Sequence variants of a minibinder against a winged helix-turn-helix protein

The target was a winged helix-turn-helix domain-containing protein from Eubacteriales.

Target sequence: MTKRGMEIHLNYGEFSILYCMARCPGHVFSREQLYNAPWGEDYELGTNTVDNTIWRLRNKLEPDPKHPTYIKTVFRVGYKIEK

Starting binder sequence: PSPATQARFARILKKHVGEIWEILYSLEAEHGAELPAVKELRGKAERATAVAQGVEKGKKTVDDFTQAAAKFVILLRFFRHQ

Co-folded model of the target and the binder:
Amino acid sequence: MTKRGMEIHLNYGEFSILYCMARCPGHVFSREQLYNAPWGEDYELGTNTVDNTIWRLRNKLEPDPKHPTYIKTVFRVGYKIEK
Amino acid sequence: PSPATQARFARILKKHVGEIWEILYSLEAEHGAELPAVKELRGKAERATAVAQGVEKGKKTVDDFTQAAAKFVILLRFFRHQ
């Protein structure tokens, strides 16, 4: 499906982290929990950290990635998706 | 990927499909299955399911599943935040 002349493409790591949070809106996931979401442990986040993946997701999904309204940081705890 | 790796992917994707359907069933119970936005979400869930089955059979890739499932998640976000 094309939206506004653009198609949002997620790699599996991006999808897995997004999906993990989307299943439980409001729940705060630690970086470790999100790091293990893709394949349990075998997915190669490689040079991509959870923080880097969140940044990429925000660029793809947030109207303004610098002021996110969907994918929220919970300082010193992790990340969540708003209810 | 090797047969063992493919089997592991198939199990993981099947788990994701189950979770997607749990979300969909909850939305249908809360908002009604006939609501147009809920019907559209159901279509995405059905597509993700079909693609996951295709991955199990070696006819689709994990990336194919990712794109199908991402459409469900993105649409879900829009539905929840209207």
């Amino acid at each position: 499906m094309t939206k506004r002349g653009m198609e949002i493409h997620l790699n599996y790591g991006e999808f897995s982290i997004l999906y993990c949070m989307a299943r439980c809106p409001g729940h705060v996931f630690s970086r470790e929990q999100l790091y293990n979401a893709p394949w349990g442990e075998d997915y190669e986040l490689g040079t991509n950290t959870v923080d880097n993946t969140i940044w990429r997701l925000r660029n793809k999904l947030e109207p303004d990635p610098k002021h996110p309204t969907y994918i929220k940081t919970v300082f010193r705890v992790g990340y969540k998706i708003e209810k | 990927p090797s047969p063992a790796t493919q089997a592991r992917f198939a199990r993981i994707l099947k788990k994701h499909v189950g979770e997607i359907w749990e979300i969909l069933y909850s939305l249908e119970a809360e908002h009604g299955a006939e609501l147009p936005a809920v019907k559209e979400l159901r279509g995405k869930a059905e597509r993700a399911t079909a693609v996951a089955q295709g991955v199990e059979k070696g006819k689709k890739t994990v990336d194919d599943f990712t794109q199908a499932a991402a459409k469900f998640v993105i649409l879900l976000r829009f539905f929840r935040h209207q």

All structures and all effects on binding described here came from computation, and none was measured.

1. The first edit, I12Y, replaced an isoleucine in binder helix 1 that lay against target Trp39. Predicted affinity fell far below that of the parent sequence (the best design so far, here the starting one). No reliable binding mode emerged, possibly because the bulkier tyrosine did not fit beside the tryptophan.

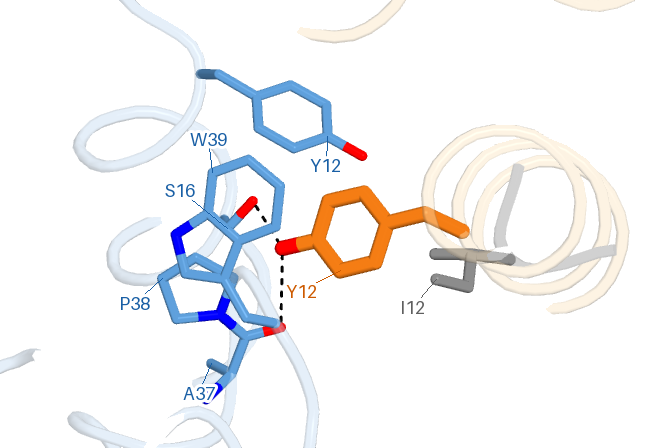
The I12Y edit near target Tyr12, Pro38 and Trp39, with the old side chain in gray, the new one in orange and target residues in blue. Only one of the repeated predictions is pictured each time, with dashes for its possible hydrogen bonds; a bond that most other predictions lack is treated as absent in the text.

2. A69L enlarged a helix 3 alanine that touched target Phe15. The mutant was a much poorer predicted binder and was discarded. Its placement on the target was uncertain, suggesting that leucine was hard to accommodate in this particular sequence.

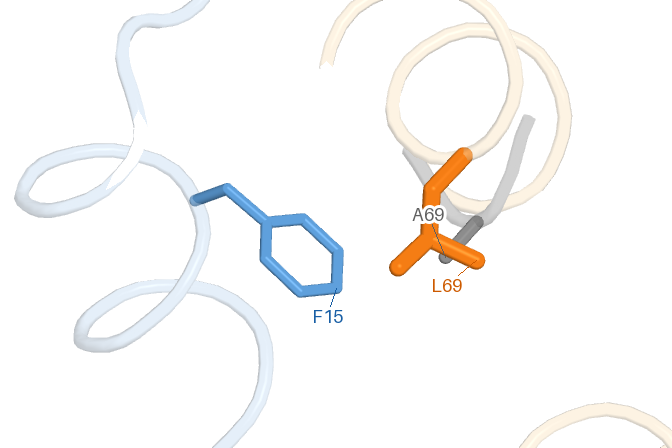
The A69L edit beside target Phe15.

3. H16N and T66V were made together. In helix 1, His16 touched and hydrogen-bonded to target Tyr12 and Tyr19, while Thr66 in helix 3 met target Leu10 and Phe15. The modelled interaction became much weaker. Asn16 kept the backbone bond to Tyr19 but packed against target Trp39 instead of the tyrosines, and Val66 added Tyr12. Binder Phe9 and Phe65 lost their aromatic partners, a plausible cost that could not be assigned to either edit.

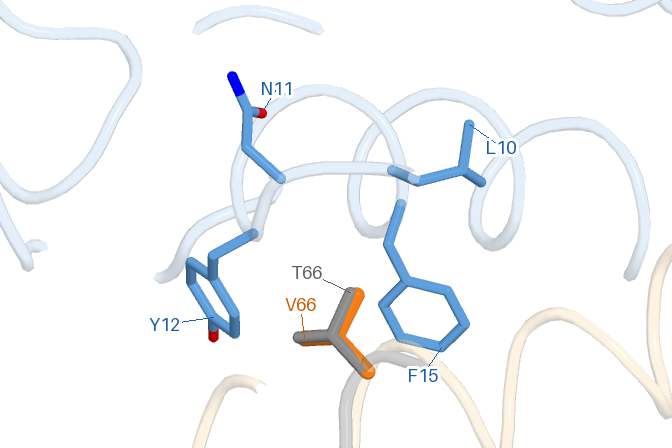
The T66V edit among target Leu10, Asn11, Tyr12 and Phe15.

4. K44R exchanged a helix 2 lysine that had no persistent target contact. The edit was predicted to be deleterious. Arg44 formed no lasting contact either, and binder Phe9 lost its packing against target Trp39, but nothing local explained the decline.

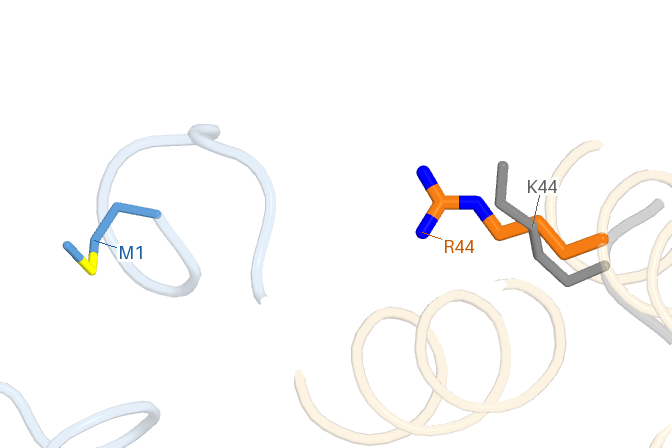
The K44R edit with target Met1.

5. E19M and Q67H altered two polar sites. Glu19 in helix 1 formed a hydrogen bond with target Tyr19 and a salt bridge with Arg23, and Gln67 in helix 3 hydrogen-bonded to target His9 and the Leu10 backbone. Predicted affinity fell sharply, and no dependable complex was obtained. Methionine cannot form the salt bridge and histidine may not reproduce the amide's bonds, so either edit could have been responsible.

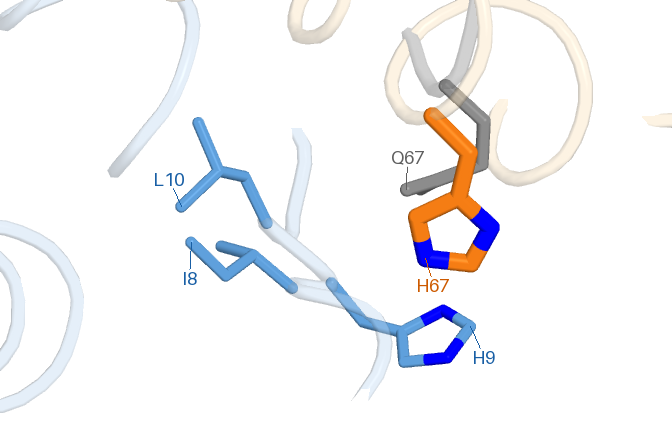
The Q67H edit beside target Ile8, His9 and Leu10.

6. Q67T alone replaced the glutamine bonded to target His9 and Leu10. This mutant scored far below the parent sequence and could not be positioned with confidence. The short, branched threonine probably lacked the reach to make those hydrogen bonds.

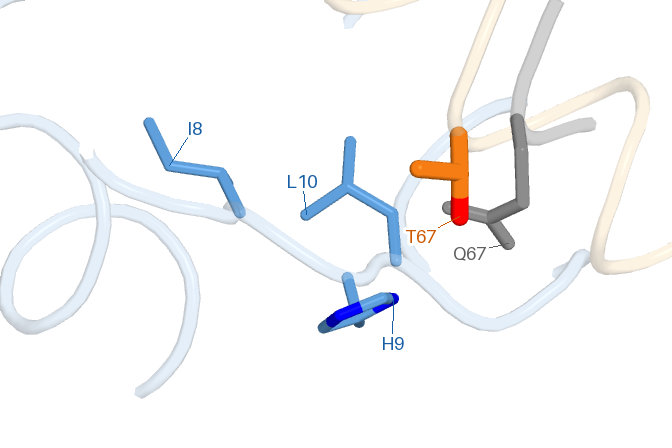
The Q67T edit beside target Ile8, His9 and Leu10.

7. E19L removed the carboxylate facing target Tyr19 and Arg23, while Q67N shortened the side chain facing target His9 and Leu10. The pair was predicted to be strongly deleterious, leaving the binding mode unresolved. The result fitted a need for glutamine's full length, although the lost charge may also have mattered.

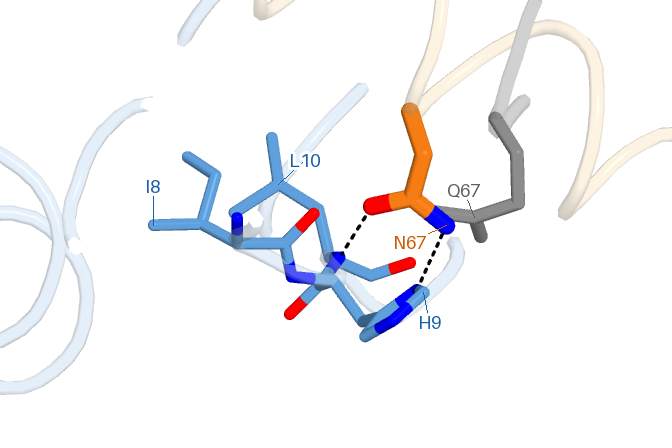
The Q67N edit beside target Ile8, His9 and Leu10.

8. H16Q put a flexible amide in place of the ring that contacted target Tyr12 and Tyr19. Predicted affinity was essentially unchanged, and the edit was not retained. Gln16 kept the Tyr19 contacts and traded Tyr12 for target Trp39, implying that the hydrogen bond to Tyr12 was dispensable.

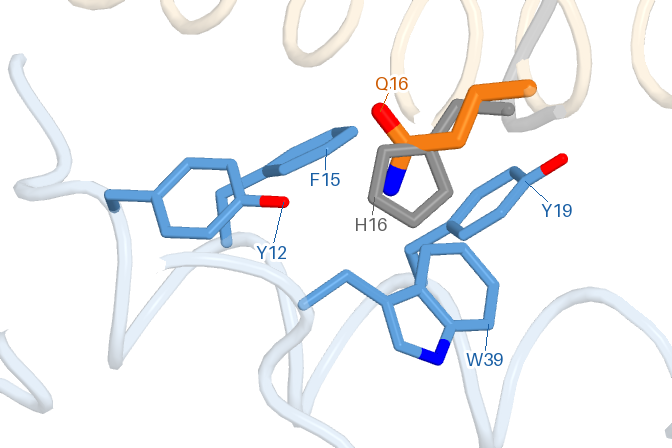
The H16Q edit among target Tyr12, Phe15, Tyr19 and Trp39.

9. F9R introduced a charge where a helix 1 phenylalanine rested on target Trp39. The modelled interaction became stronger, and the mutant became the parent sequence. Arg9 still lay against Trp39. Arginine can interact favorably with aromatic rings and may have suited the nearby acidic target residues, though it formed no salt bridge.

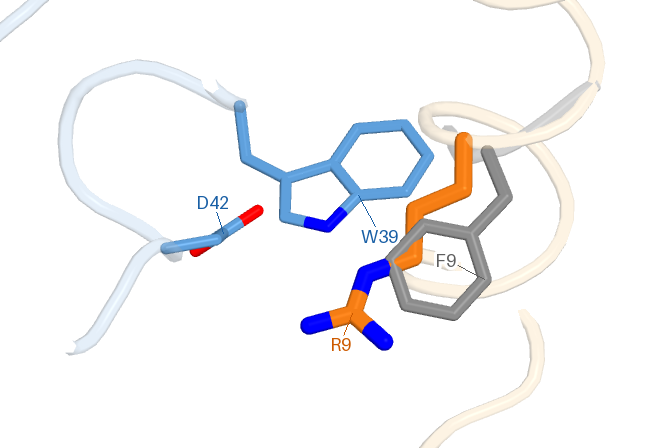
The F9R edit near target Trp39 and Asp42.

10. T66L and R77I made helix 3 more hydrophobic. Thr66 had touched target Leu10, Asn11 and Phe15, and Arg77 had touched target Tyr70 and bonded to the Leu61 backbone. The combination was predicted to be neutral and was set aside. Leu66 met target Tyr12 and Phe15, and Ile77 met target Leu18, Ala22, Tyr70 and Ile81. The added packing may have been offset by hydrogen bonds lost at binder positions 16 and 77.

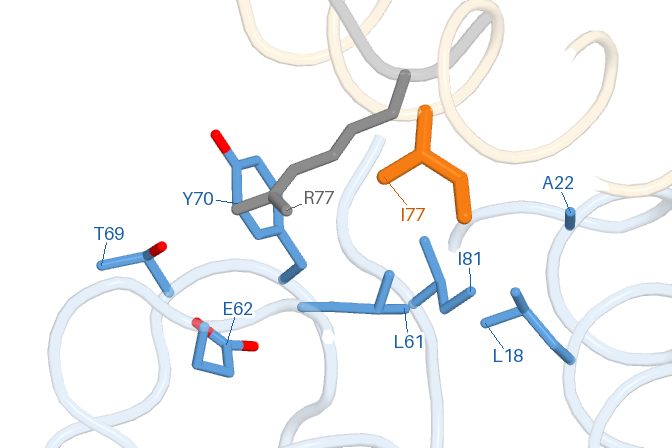
The R77I edit among target Leu18, Ala22, Leu61, Tyr70 and Ile81.

11. A69L, at the alanine facing target Phe15, was combined with R77E, which reversed the charge beside target Leu61 and Tyr70. Predicted affinity rose, and both edits were carried forward. Leu69 packed against Phe15, and Glu77 against target Ile81. In helix 1, Arg8 switched its salt bridge from target Asp42 to Glu41, Arg9 reached target Tyr12, and Lys15 no longer sat near the like-charged target Arg23. Since A69L alone had been strongly deleterious in the models, Arg9 or Glu77 may have allowed a shifted fit that accepted leucine.

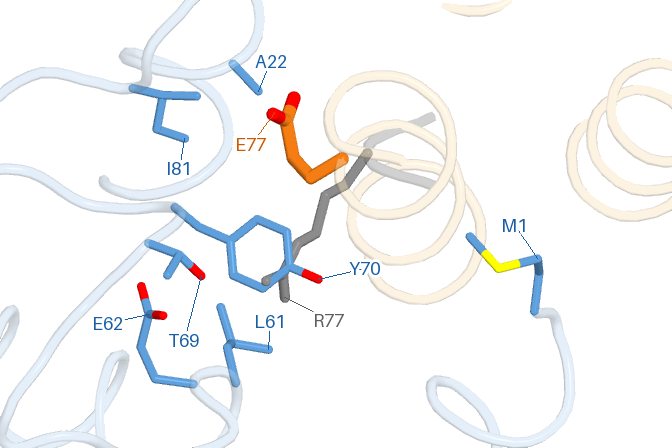
The R77E edit among target Ala22, Leu61, Tyr70 and Ile81.

12. K71R changed a helix 3 lysine that only grazed target Gly5 and Met6. The mutant scored level with the parent sequence and was not kept. Arg71 gained a salt bridge to target Glu7, perhaps too exposed to add much, while binder Arg8 lost its packing against target Glu41.

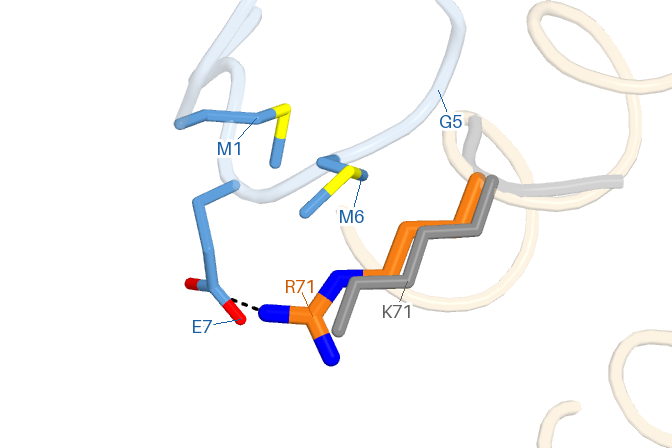
The K71R edit near target Gly5, Met6 and Glu7.

13. F78E replaced a helix 3 ring that contacted target Met1, Arg4 and Tyr70. The modelled interaction held steady, and the parent sequence stood. Glu78 made only marginal contact with Tyr70, so the ring's packing apparently contributed little net benefit.

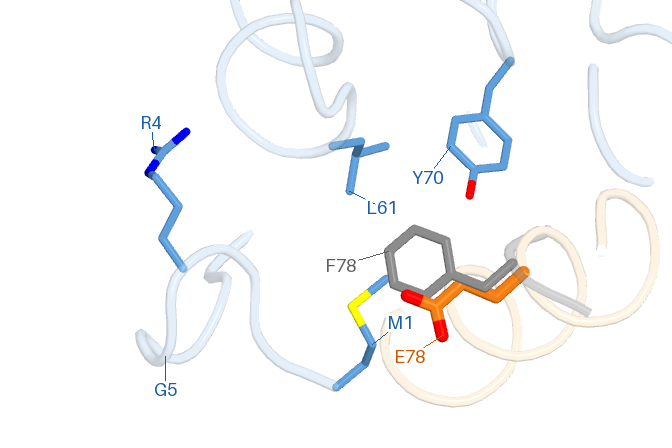
The F78E edit near target Met1, Arg4 and Tyr70.

14. H16N, at the histidine now lying against target Phe15 and Tyr19, was paired with F78E, which again removed the ring facing target Met1, Arg4 and Tyr70. Predicted affinity stayed about the same, and neither edit was adopted. Asn16 retained Tyr19, and Glu78 just brushed Tyr70. This tolerance suggested that the decline in mutant 3 involved T66V or the different background.

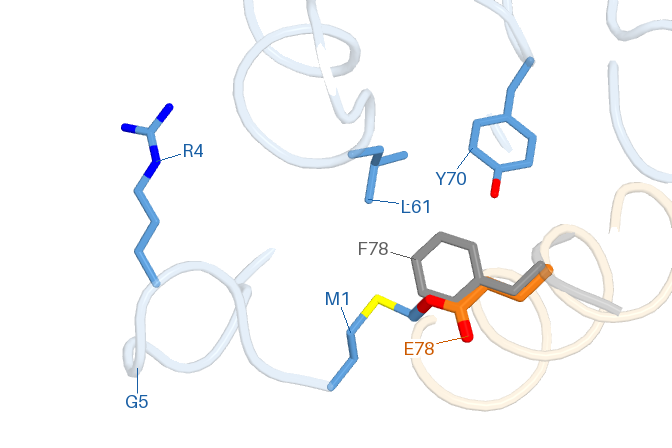
The F78E edit of the double mutant, with target Met1, Arg4 and Tyr70.

15. K44L removed the charge from the helix 2 lysine, which here had only a glancing contact with target Met6. The mutant scored far below the parent sequence. Leu44 had no consistent partner on the target, and the contacts did not account for so large a drop.

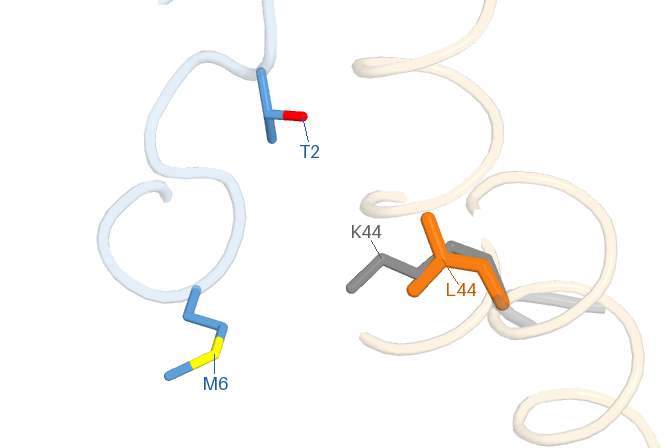
The K44L edit with target Thr2 and Met6.

16. K44R was tried on the current parent sequence, at the same lysine bordering target Met6. This time it was predicted to be neutral, and lysine was retained. Arg44 only skimmed target Met1. The contrast with leucine hinted that positive charge helped here, although mutant 4 showed that charge was not always sufficient.

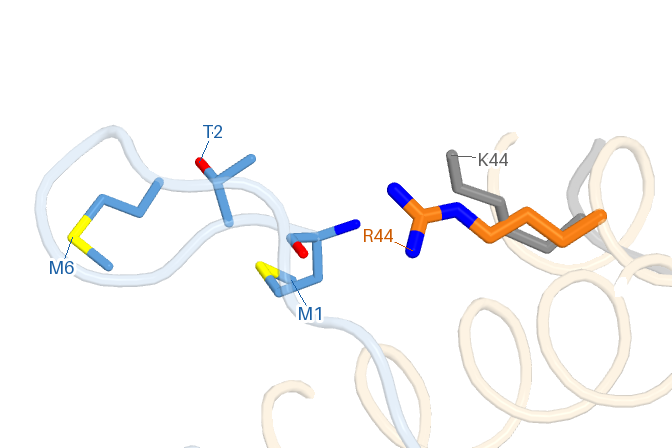
The K44R edit with target Met1, Thr2 and Met6.

17. K44A truncated that lysine, and V73L enlarged a helix 3 valine seated against target Leu18 and Tyr19. The result was a poorer predicted binder, which was discarded. Ala44 made no stable contact, while Leu73 added target Phe15 and Ala22. Binder Ile20 lost Tyr19, and binder Asp63 lost its hydrogen bond to target His9. Crowding by leucine, loss of the lysine, or both could have caused the decline.

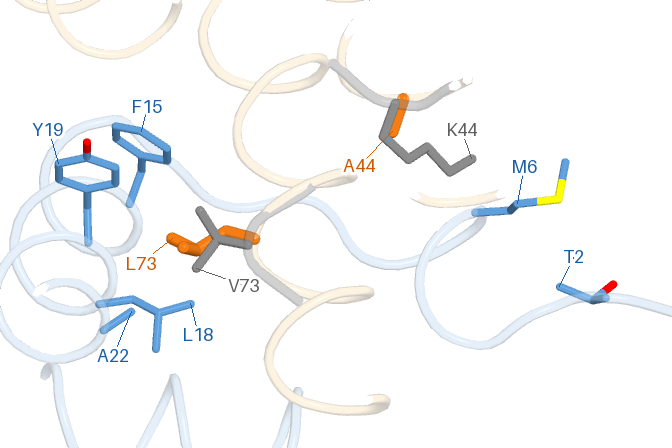
The V73L and K44A edits with target Met6, Phe15, Leu18, Tyr19 and Ala22.

The best design overall was mutant 11, carrying F9R, A69L and R77E. It scored far above the starting sequence, and its interface was modelled with confidence.

Final binder sequence: PSPATQARRARILKKHVGEIWEILYSLEAEHGAELPAVKELRGKAERATAVAQGVEKGKKTVDDFTQALAKFVILLEFFRHQ

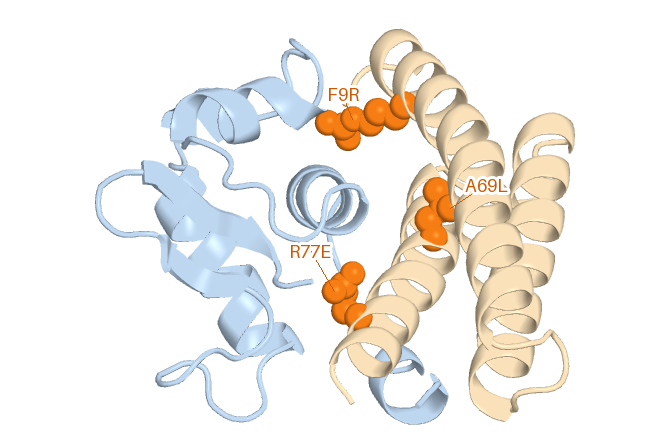
The final complex, with the target in pale blue, the binder in pale orange and the side chains that differ from the start as orange spheres.

For this target, the predictions favored nonpolar side chains on binder helices 1 and 3 (Leu13, Ile20, Leu69, Ala70, Val73 and Ile74) covering target Ile8, Leu10, Tyr12, Phe15, Leu18 and Tyr19. Among polar residues, the clearest preference was for binder Gln67, bonded to target His9 and the Leu10 backbone. Binder Glu19 paired with target Tyr19 and Arg23, but was never edited alone. Arginine was preferred to phenylalanine at binder position 9, and Leu69 was favored only alongside Arg9 and Glu77. Binder positions 16, 71 and 78 tolerated some polar replacements. The predictions argued against tyrosine at binder position 12, shortening Gln67, and uncharged replacements for Lys44, and they did not consistently reward extra contacts.